User: The target is a DUF6922 domain-containing protein from Chloroflexota.

Target sequence: MDTHLPESAYKYFWDINPAELDVAAHPRYVIERLLEYGDFPELRWLFARFSREEIVGALKRSRTLTLRSANFWSQIFDVSHRQVKCLSKRFQQTQNRIWQR

Starting nanobody, numbered sequentially along the chain: QVQLQQSGGGLVQAGGSLRLSCAASGRSFSDYVMGWFRQAPGKEREFVGGINSYPAITTYADSVRGRFTISRDDAKATVYLQMNSLKPEDTAVYYCATLPGGGSIYRPNGYFIWGQGTQVTVSS

A model of the two together, with the target as the first chain:
């Protein structure tokens, strides 16, 4: 199993040294970042590297995906909005207050 | 709207240890990528290390790797720099700072809010 990001993905990980990231140690972080920012080559790598269960699990628990991305991926994976934290009314209301201030 | 208050510096002999603290006031500390920089007299501010907000991954300059450790405590809104095996060349004013999204963790000009600085002096 790949333990390093593909080099084409490095640009999406500005907050770390992406060449040194251990993908196996931080699967949810990698999945969330590539669901949000990745283009087709990075998404192809993502879907080959992680199981559907791992990707859907990250989608459901994510606190960082935008509403647009969370909604899009929920439709793609046929996941109920009620199961996705970023799409809950309570979570959205909390995020709106934080960013509006 | 966020302010950074630093503490923990001082004078220490070579081989010793110090822990610097950087406490944030204001909102959403858990959302901030935090960097540590240092500036020796007559030199430009240089990257020491950083920690992203999630999942708290640390990055270090080669000169401090293995000797310095960064951690964060979101409950206390504080980031720490544990400095071990200190050398005279580590003498500098140390600064913590916040990085807004999209900027490089390594580059000081991408950082928005800076702490006041903490002097660390390592005697031989």
């Amino acid at each position: 199993m790949d333990t390093h990001l593909p080099e084409s993905a490095y640009k999406y990980f500005w907050d770390i040294n992406p060449a040194e990231l251990d993908v196996a140690a931080h699967p949810r972080y990698v999945i969330e970042r590539l669901l949000e920012y990745g283009d087709f080559p990075e998404l192809r790598w993502l879907f080959a590297r992680f199981s559907r269960e791992e990707i859907v699990g990250a989608l459901k628990r994510s606190r960082t995906l935008t509403l647009r991305s969370a909604n899009f991926w929920s439709q793609i994976f046929d996941v109920s909005h009620r199961q996705v934290k970023c799409l809950s009314k309570r979570f959205q209301q909390t995020q709106n207050r934080i960013w509006q201030r | 709207q966020v302010q950074l208050q630093q503490s923990g510096g001082g004078l220490v002999q070579a081989g010793g240890s110090l822990r610097l603290s950087c406490a944030a006031s204001g909102r959403s500390f858990s959302d901030y990528v935090m960097g540590w920089f240092r500036q020796a007299p007559g030199k430009e501010r240089e990257f020491v290390g950083g920690i992203n907000s999630y999942p708290a991954i640390t990055t270090y300059a080669d000169s401090v790797r293995g000797r310095f450790t960064i951690s964060r405590d979101d409950a206390k809104a504080t980031v720490y720099l544990q400095m071990n095996s200190l050398k005279p060349e580590d003498t500098a004013v140390y600064y913590c700072a916040t990085l807004p999204g999209g900027g490089s963790i390594y580059r000081p000009n991408g950082y928005f809010i800076w702490g006041q600085g903490t002097q660390v002096t390592v005697s031989s």

Expert: All structures and outcomes here are computed rather than measured, with each sequence change judged by the score of its predicted interface.

User: The first design is G103Y, in the nanobody's CDR3, where the glycine grazes target W14. What happens?

Expert: It is far inferior to the starting design by the score. No reliable binding pose emerges. The loop may lack room for a ring here, or need a backbone shape that glycine allows.

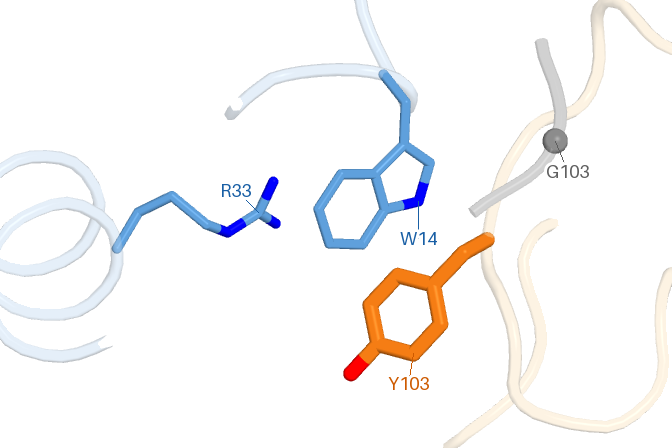
G103Y overlaid on the earlier pose near target W14 and R33, with the old side chain gray, the new one orange and target residues blue. Dashes in these pictures mark polar contacts in a single prediction; the discussion ignores those that don't recur across predictions.

User: What about N52Y+Y54W in CDR2? N52 hydrogen-bonds to and rests against target D15, while Y54 lies against target Y29.

Expert: By the score, this is far inferior to the start. The complex cannot be placed with confidence. Both substitutions add bulk, and one removes an amide suited to aspartate, but either could be responsible.

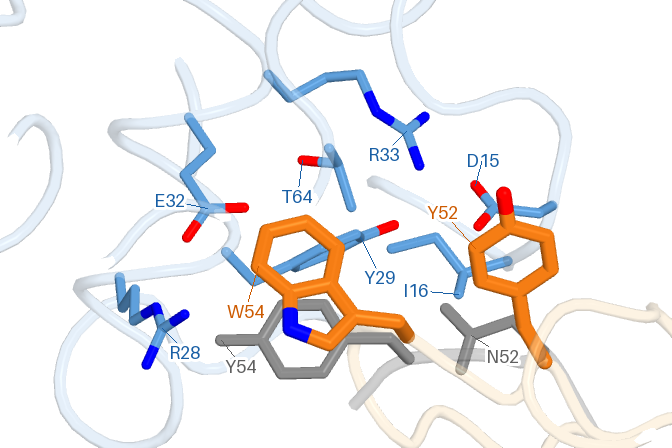
N52Y+Y54W overlaid on the earlier pose, among target D15, I16, R28, Y29, E32, R33 and T64.

User: And G103N, a smaller replacement for the glycine beside target W14?

Expert: This too is far inferior, so the starting design remains the current lead. Again the pose is uncertain. Since a modest polar side chain fares like a large aromatic one, glycine itself probably matters.

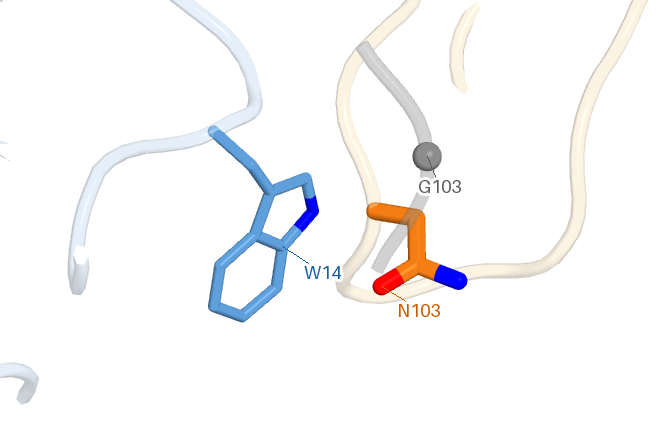
G103N overlaid on the earlier pose, beside target W14.

User: In CDR1, V33 only brushes target D15. How does V33P do?

Expert: The score rates it far inferior. P33 sits more fully against target D15, so the contacts don't explain the drop. Proline restricts the backbone and removes its NH, which may disturb the base of the loop.

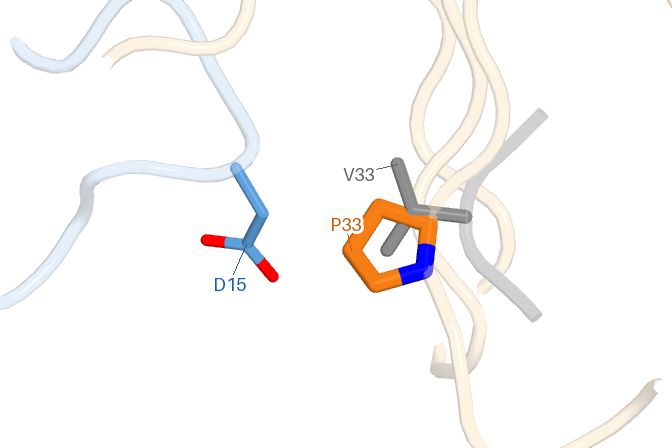
V33P beside target D15.

User: Next is A56G in CDR2. The alanine makes no consistent contact with the target.

Expert: This design is superior by the score and becomes the current lead. G56 makes no consistent contact either, so the effect is presumably indirect. Glycine may ease the turn between binder P55 and I57, which both touch the target.

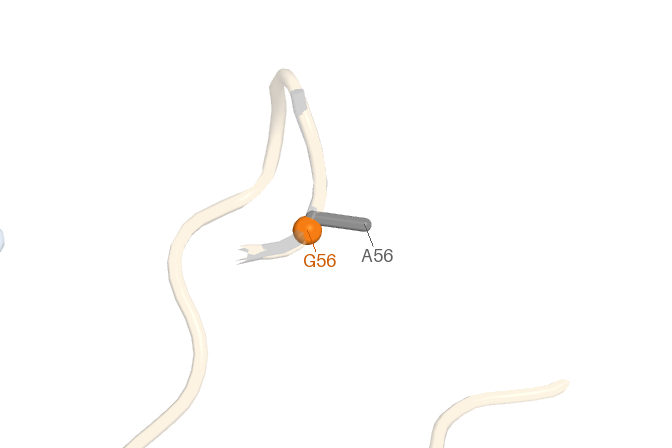
A56G, with no target residue close enough to draw.

User: On that lead, what does R27Q+I57L do? R27 in CDR1 stays clear of the target, and I57 in CDR2 nestles against target I16, H26 and Y29.

Expert: It comes out inferior, and neither substitution is kept. Q27 also stays clear, and L57 meets the same three residues. Isoleucine's branching may fit that patch better, or the lost charge may matter; the contacts don't settle it.

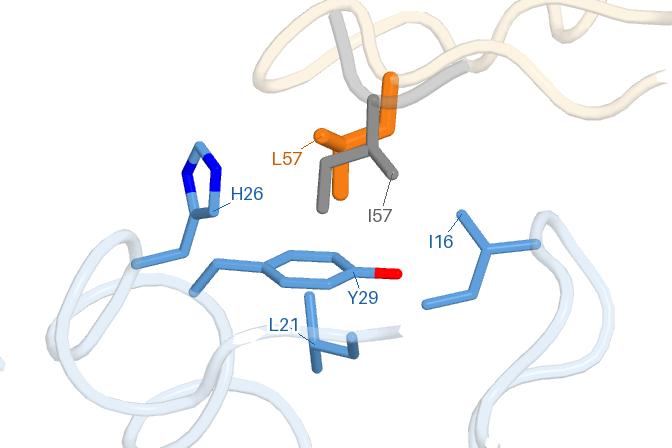
I57L among target I16, L21, H26 and Y29.

User: How about V33T, at the valine that brushes target D15?

Expert: By the score it is superior, so the current lead now carries A56G+V33T. T33 still touches target D15 only lightly, with no new hydrogen bond. Threonine keeps valine's branched shape but swaps a methyl for a hydroxyl, plausibly a better neighbor for a carboxylate.

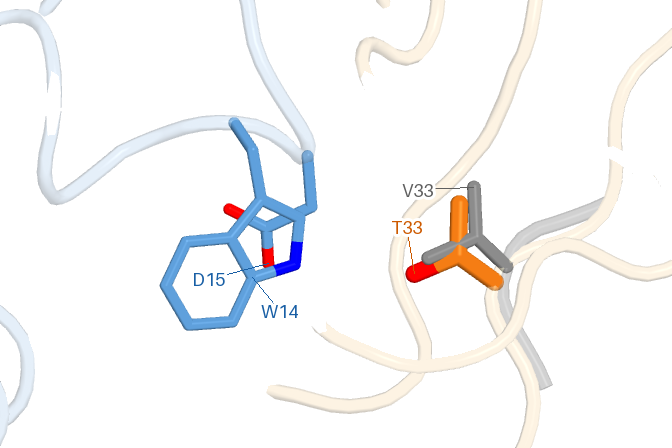
V33T near target W14 and D15.

User: T59 in CDR2 hydrogen-bonds to the backbone of target N17. What comes of T59H?

Expert: A design far inferior to the current lead. H59 keeps that bond, leans on target I16 and N17, and hydrogen-bonds to target E20. Binder N52 also reaches target I16, and binder Y54 gains a hydrogen bond to target E32 and contact with target T64. However, binder I105 loses its backbone-to-backbone hydrogen bond with target W14. The larger side chain may shift the nanobody, trading an important anchor for less useful contacts.

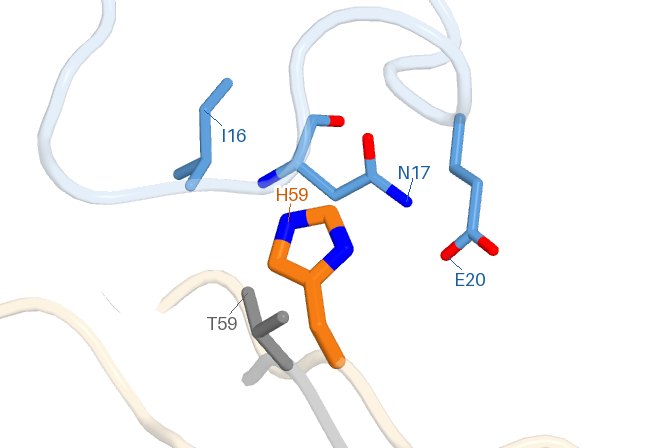
T59H beside target I16, N17 and E20.

User: In CDR3, G101 and G102 each skim target W14. What about G101L+G102Q?

Expert: The score is essentially unchanged, and the current lead stands. L101 forms a backbone hydrogen bond with target W14, while Q102 merely skims it. These two positions seem to accept side chains more readily than binder position 103.

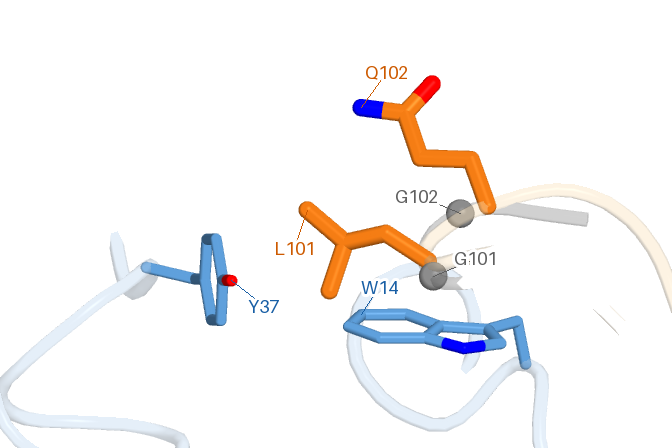
G101L+G102Q near target W14 and Y37.

User: And P108V, at a CDR3 proline with no lasting target contact?

Expert: It is on a par with the current lead and is not adopted. V108 makes no lasting contact either, and the loop apparently does not depend on proline's rigidity here.

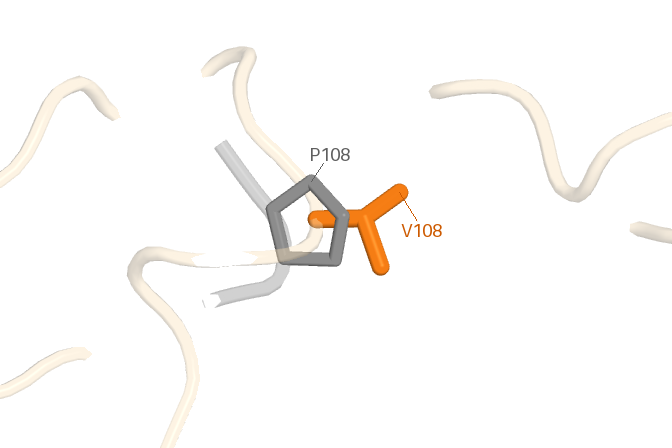
P108V, with no target residue within drawing range.

User: P55 in CDR2 sits against target H26 and Y29. How does P55K fare?

Expert: It is far inferior by the score. The prediction finds no convincing pose. Proline offers a compact nonpolar surface to those rings and constrains the turn, and a long, flexible lysine probably does neither job well.

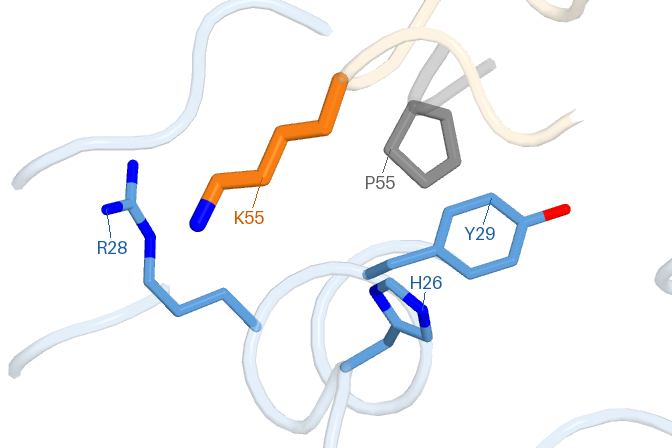
P55K near target H26, R28 and Y29.

User: What about L99Q in CDR3, where the leucine lightly touches target W14?

Expert: That design is inferior to the current lead. Q99 no longer makes steady contact, and binder Y106 loses a hydrogen bond to target N17, although binder Y54 gains one to target E32. Leucine may support the loop beside the tryptophan better than a polar amide does.

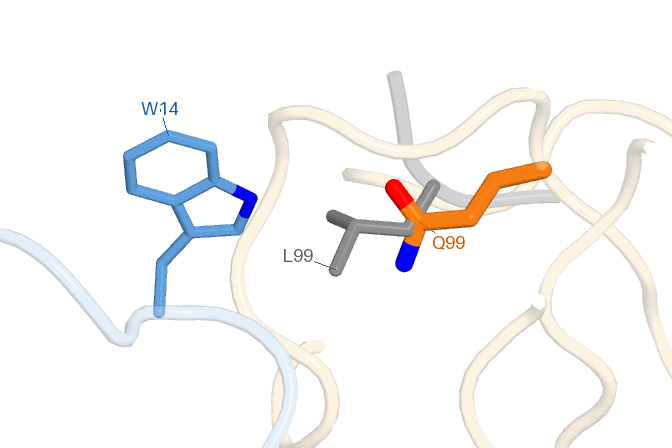
L99Q beside target W14.

User: T59R replaces the threonine that bonds to the backbone of target N17. What is the result?

Expert: The score marks it as far inferior. No dependable pose is found, even though target E20 is nearby as a possible charge partner. Together with the histidine result, this suggests that the position needs a small side chain.

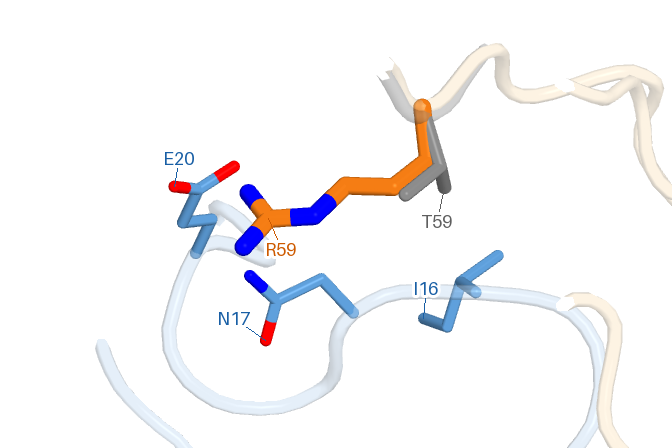
T59R overlaid on the earlier pose, near target I16, N17 and E20.

User: Now G101R+Y106T, both in CDR3. G101 skims target W14, while Y106 rests on target N17 and hydrogen-bonds to it.

Expert: This is superior by the score, and both substitutions join the current lead. R101 lies against target W14 and Y37 and hydrogen-bonds to Y37, while T106 gives up the contact with target N17. Binder L99 now presses on target W14, and binder Y54 gains a hydrogen bond to target E32 and contact with target T64. Arginine suits aromatic neighbors because its long chain and flat, charged tip can lie along rings while donating hydrogen bonds. That is a plausible source of the gain, but neither substitution is tested alone.

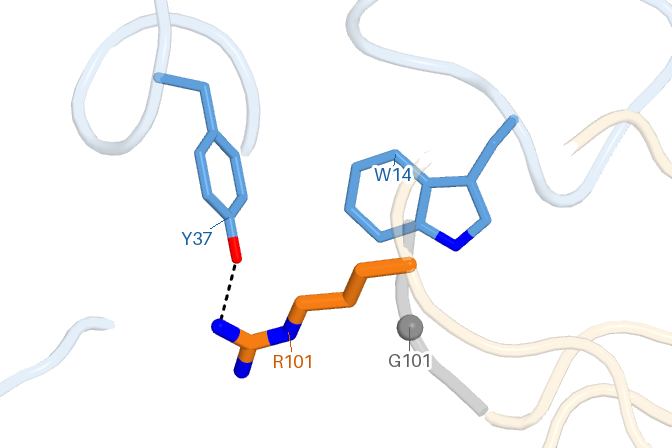
G101R beside target W14 and Y37.

User: What does S104R+N109G do to that lead? In CDR3, S104 grazes target W14 and N109 has no regular target contact.

Expert: The two designs are about level, so the pair is left out. R104 only grazes target W14, and G109 stays out of contact. An arginine near the tryptophan apparently adds little unless it can settle against it.

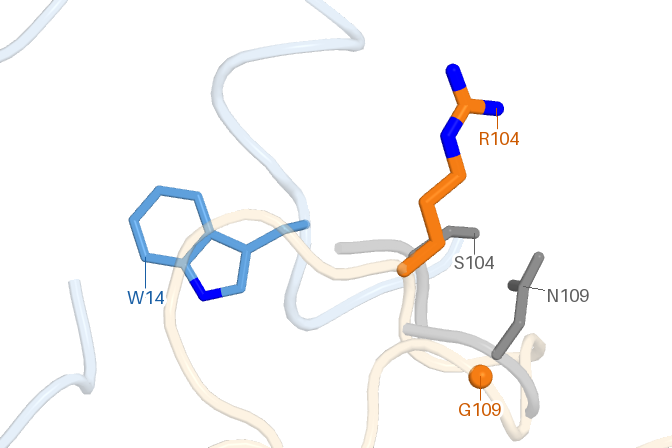
S104R+N109G, with target W14 drawn.

User: Consider R27N+G103I. R27 in CDR1 is away from the target, and G103 in CDR3 is just touching target W14.

Expert: By the score, it is inferior. N27 brushes the target's own R101, and I103 touches target W14 as lightly as glycine does. A pose survives with a side chain at 103 in this background. The drop fits a preference for glycine there, but binder R27 is also lost, as in another inferior design, so the cause is unresolved.

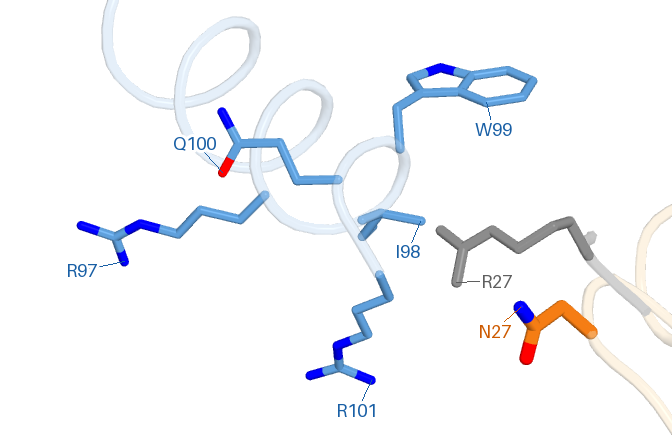
R27N near the target's R97, I98, W99, Q100 and R101.

User: How about P55L+R101F? Binder P55 now rests on target Y29, and binder R101 lies against target W14 and Y37, hydrogen-bonding to the latter.

Expert: It is far inferior to the current lead. There is no trustworthy pose to inspect. Losing the proline echoes P55K, but phenylalanine also removes arginine's charge and hydrogen bonding, so either substitution or both may be responsible.

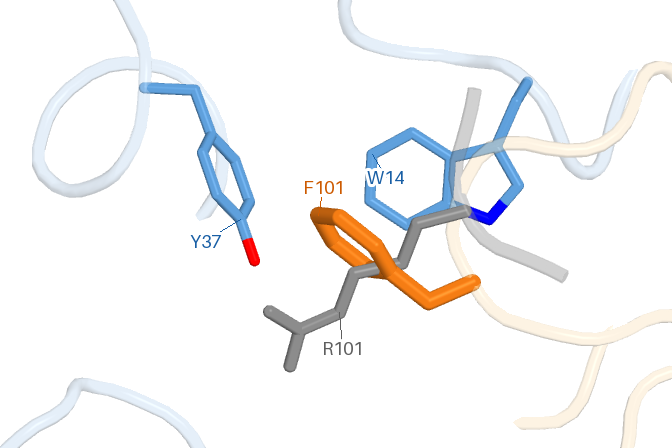
R101F near target W14 and Y37.

User: In T33V+P100T, the CDR1 threonine that now sits against target D15 reverts to valine, and a CDR3 proline that skims target W14 is replaced. What follows?

Expert: The score shows no real difference, and the current lead is retained. V33 still sits against target D15, T100 makes no steady contact, and binder L99 and R101 no longer press on target W14. Threonine's earlier advantage may depend on the background, or P100T may offset its loss. Close packing on the tryptophan does not appear essential here.

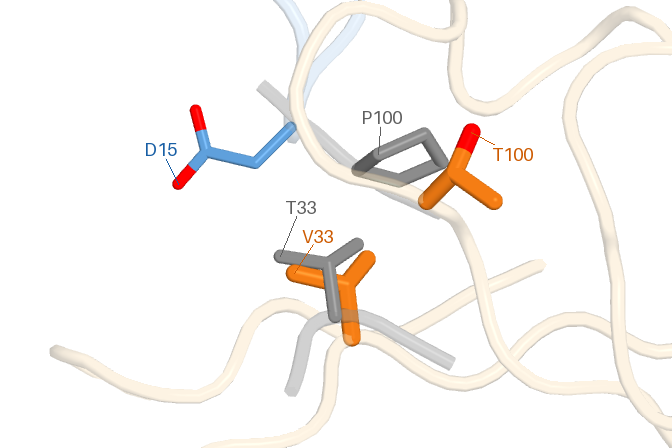
T33V+P100T, with target D15 drawn.

User: And Y54F+R101F? Binder Y54 hydrogen-bonds to target R28 and E32 and touches target Y29, E32 and T64. Binder R101 contacts target W14 and Y37, with a hydrogen bond to Y37.

Expert: This design is far inferior by the score. F54 lies against target R28 and Y29, and F101 against target W14 and Y37, but the hydrogen bonds at both positions disappear. Binder L99 also loses its packing on target W14. Nonpolar contact alone seems insufficient, though the loss cannot be divided between the two substitutions.

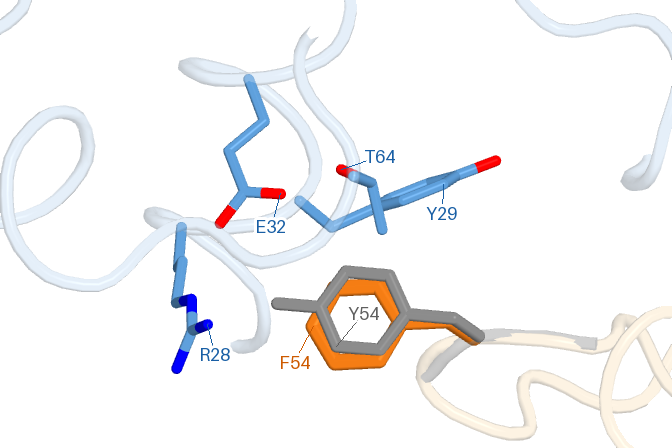
Y54F among target R28, Y29, E32 and T64.

User: Which design is best overall, and what does this target want from a binder?

Expert: The best carries V33T+A56G+G101R+Y106T. It is far superior to the start by the score, and its interface is predicted with confidence.

Final sequence: QVQLQQSGGGLVQAGGSLRLSCAASGRSFSDYTMGWFRQAPGKEREFVGGINSYPGITTYADSVRGRFTISRDDAKATVYLQMNSLKPEDTAVYYCATLPRGGSITRPNGYFIWGQGTQVTVSS

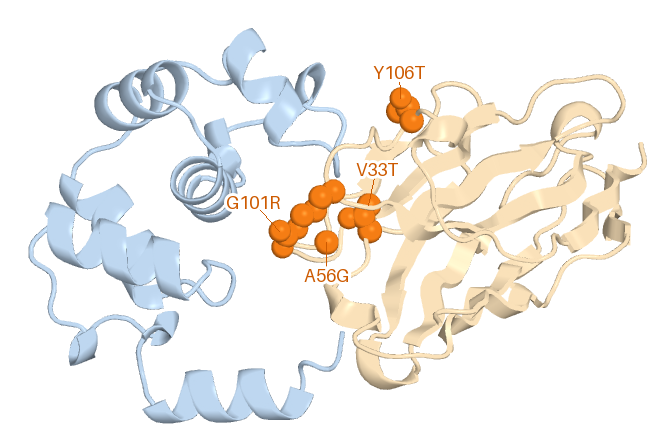
The whole final complex, with the target pale blue, the binder pale orange and side chains that differ from the start as orange spheres.

The predictions favor a binder that holds both the target's loop at W14, D15 and I16 and its helical surface around Y29. At the loop, binder I105 bonds backbone to backbone with target W14, N52 offers an amide to target D15, and T33 sits alongside that aspartate. Binder L99 gives target W14 a nonpolar neighbor, while R101 spans target W14 and Y37 and hydrogen-bonds to Y37.

On the helical side, they favor a tyrosine at binder position 54, combining a ring for target Y29 with hydrogen bonds to target R28 and E32. It is best followed by compact P55, flexible G56 and hydrophobic I57, which covers target I16, H26 and Y29. Framework R65 forms a salt bridge with target E20, though no design tests its importance.

The predictions disfavor larger residues at binder position 59, proline at 33, glutamine at 99, and replacing P55 or G103. They also disfavor enlarging 52 and 54 together, or removing the hydrogen-bonding groups from 54 and 101 together. Positions 102, 104, 108 and 109 appear tolerant, and extra contacts are not expected to strengthen binding if they cost the backbone bond to target W14.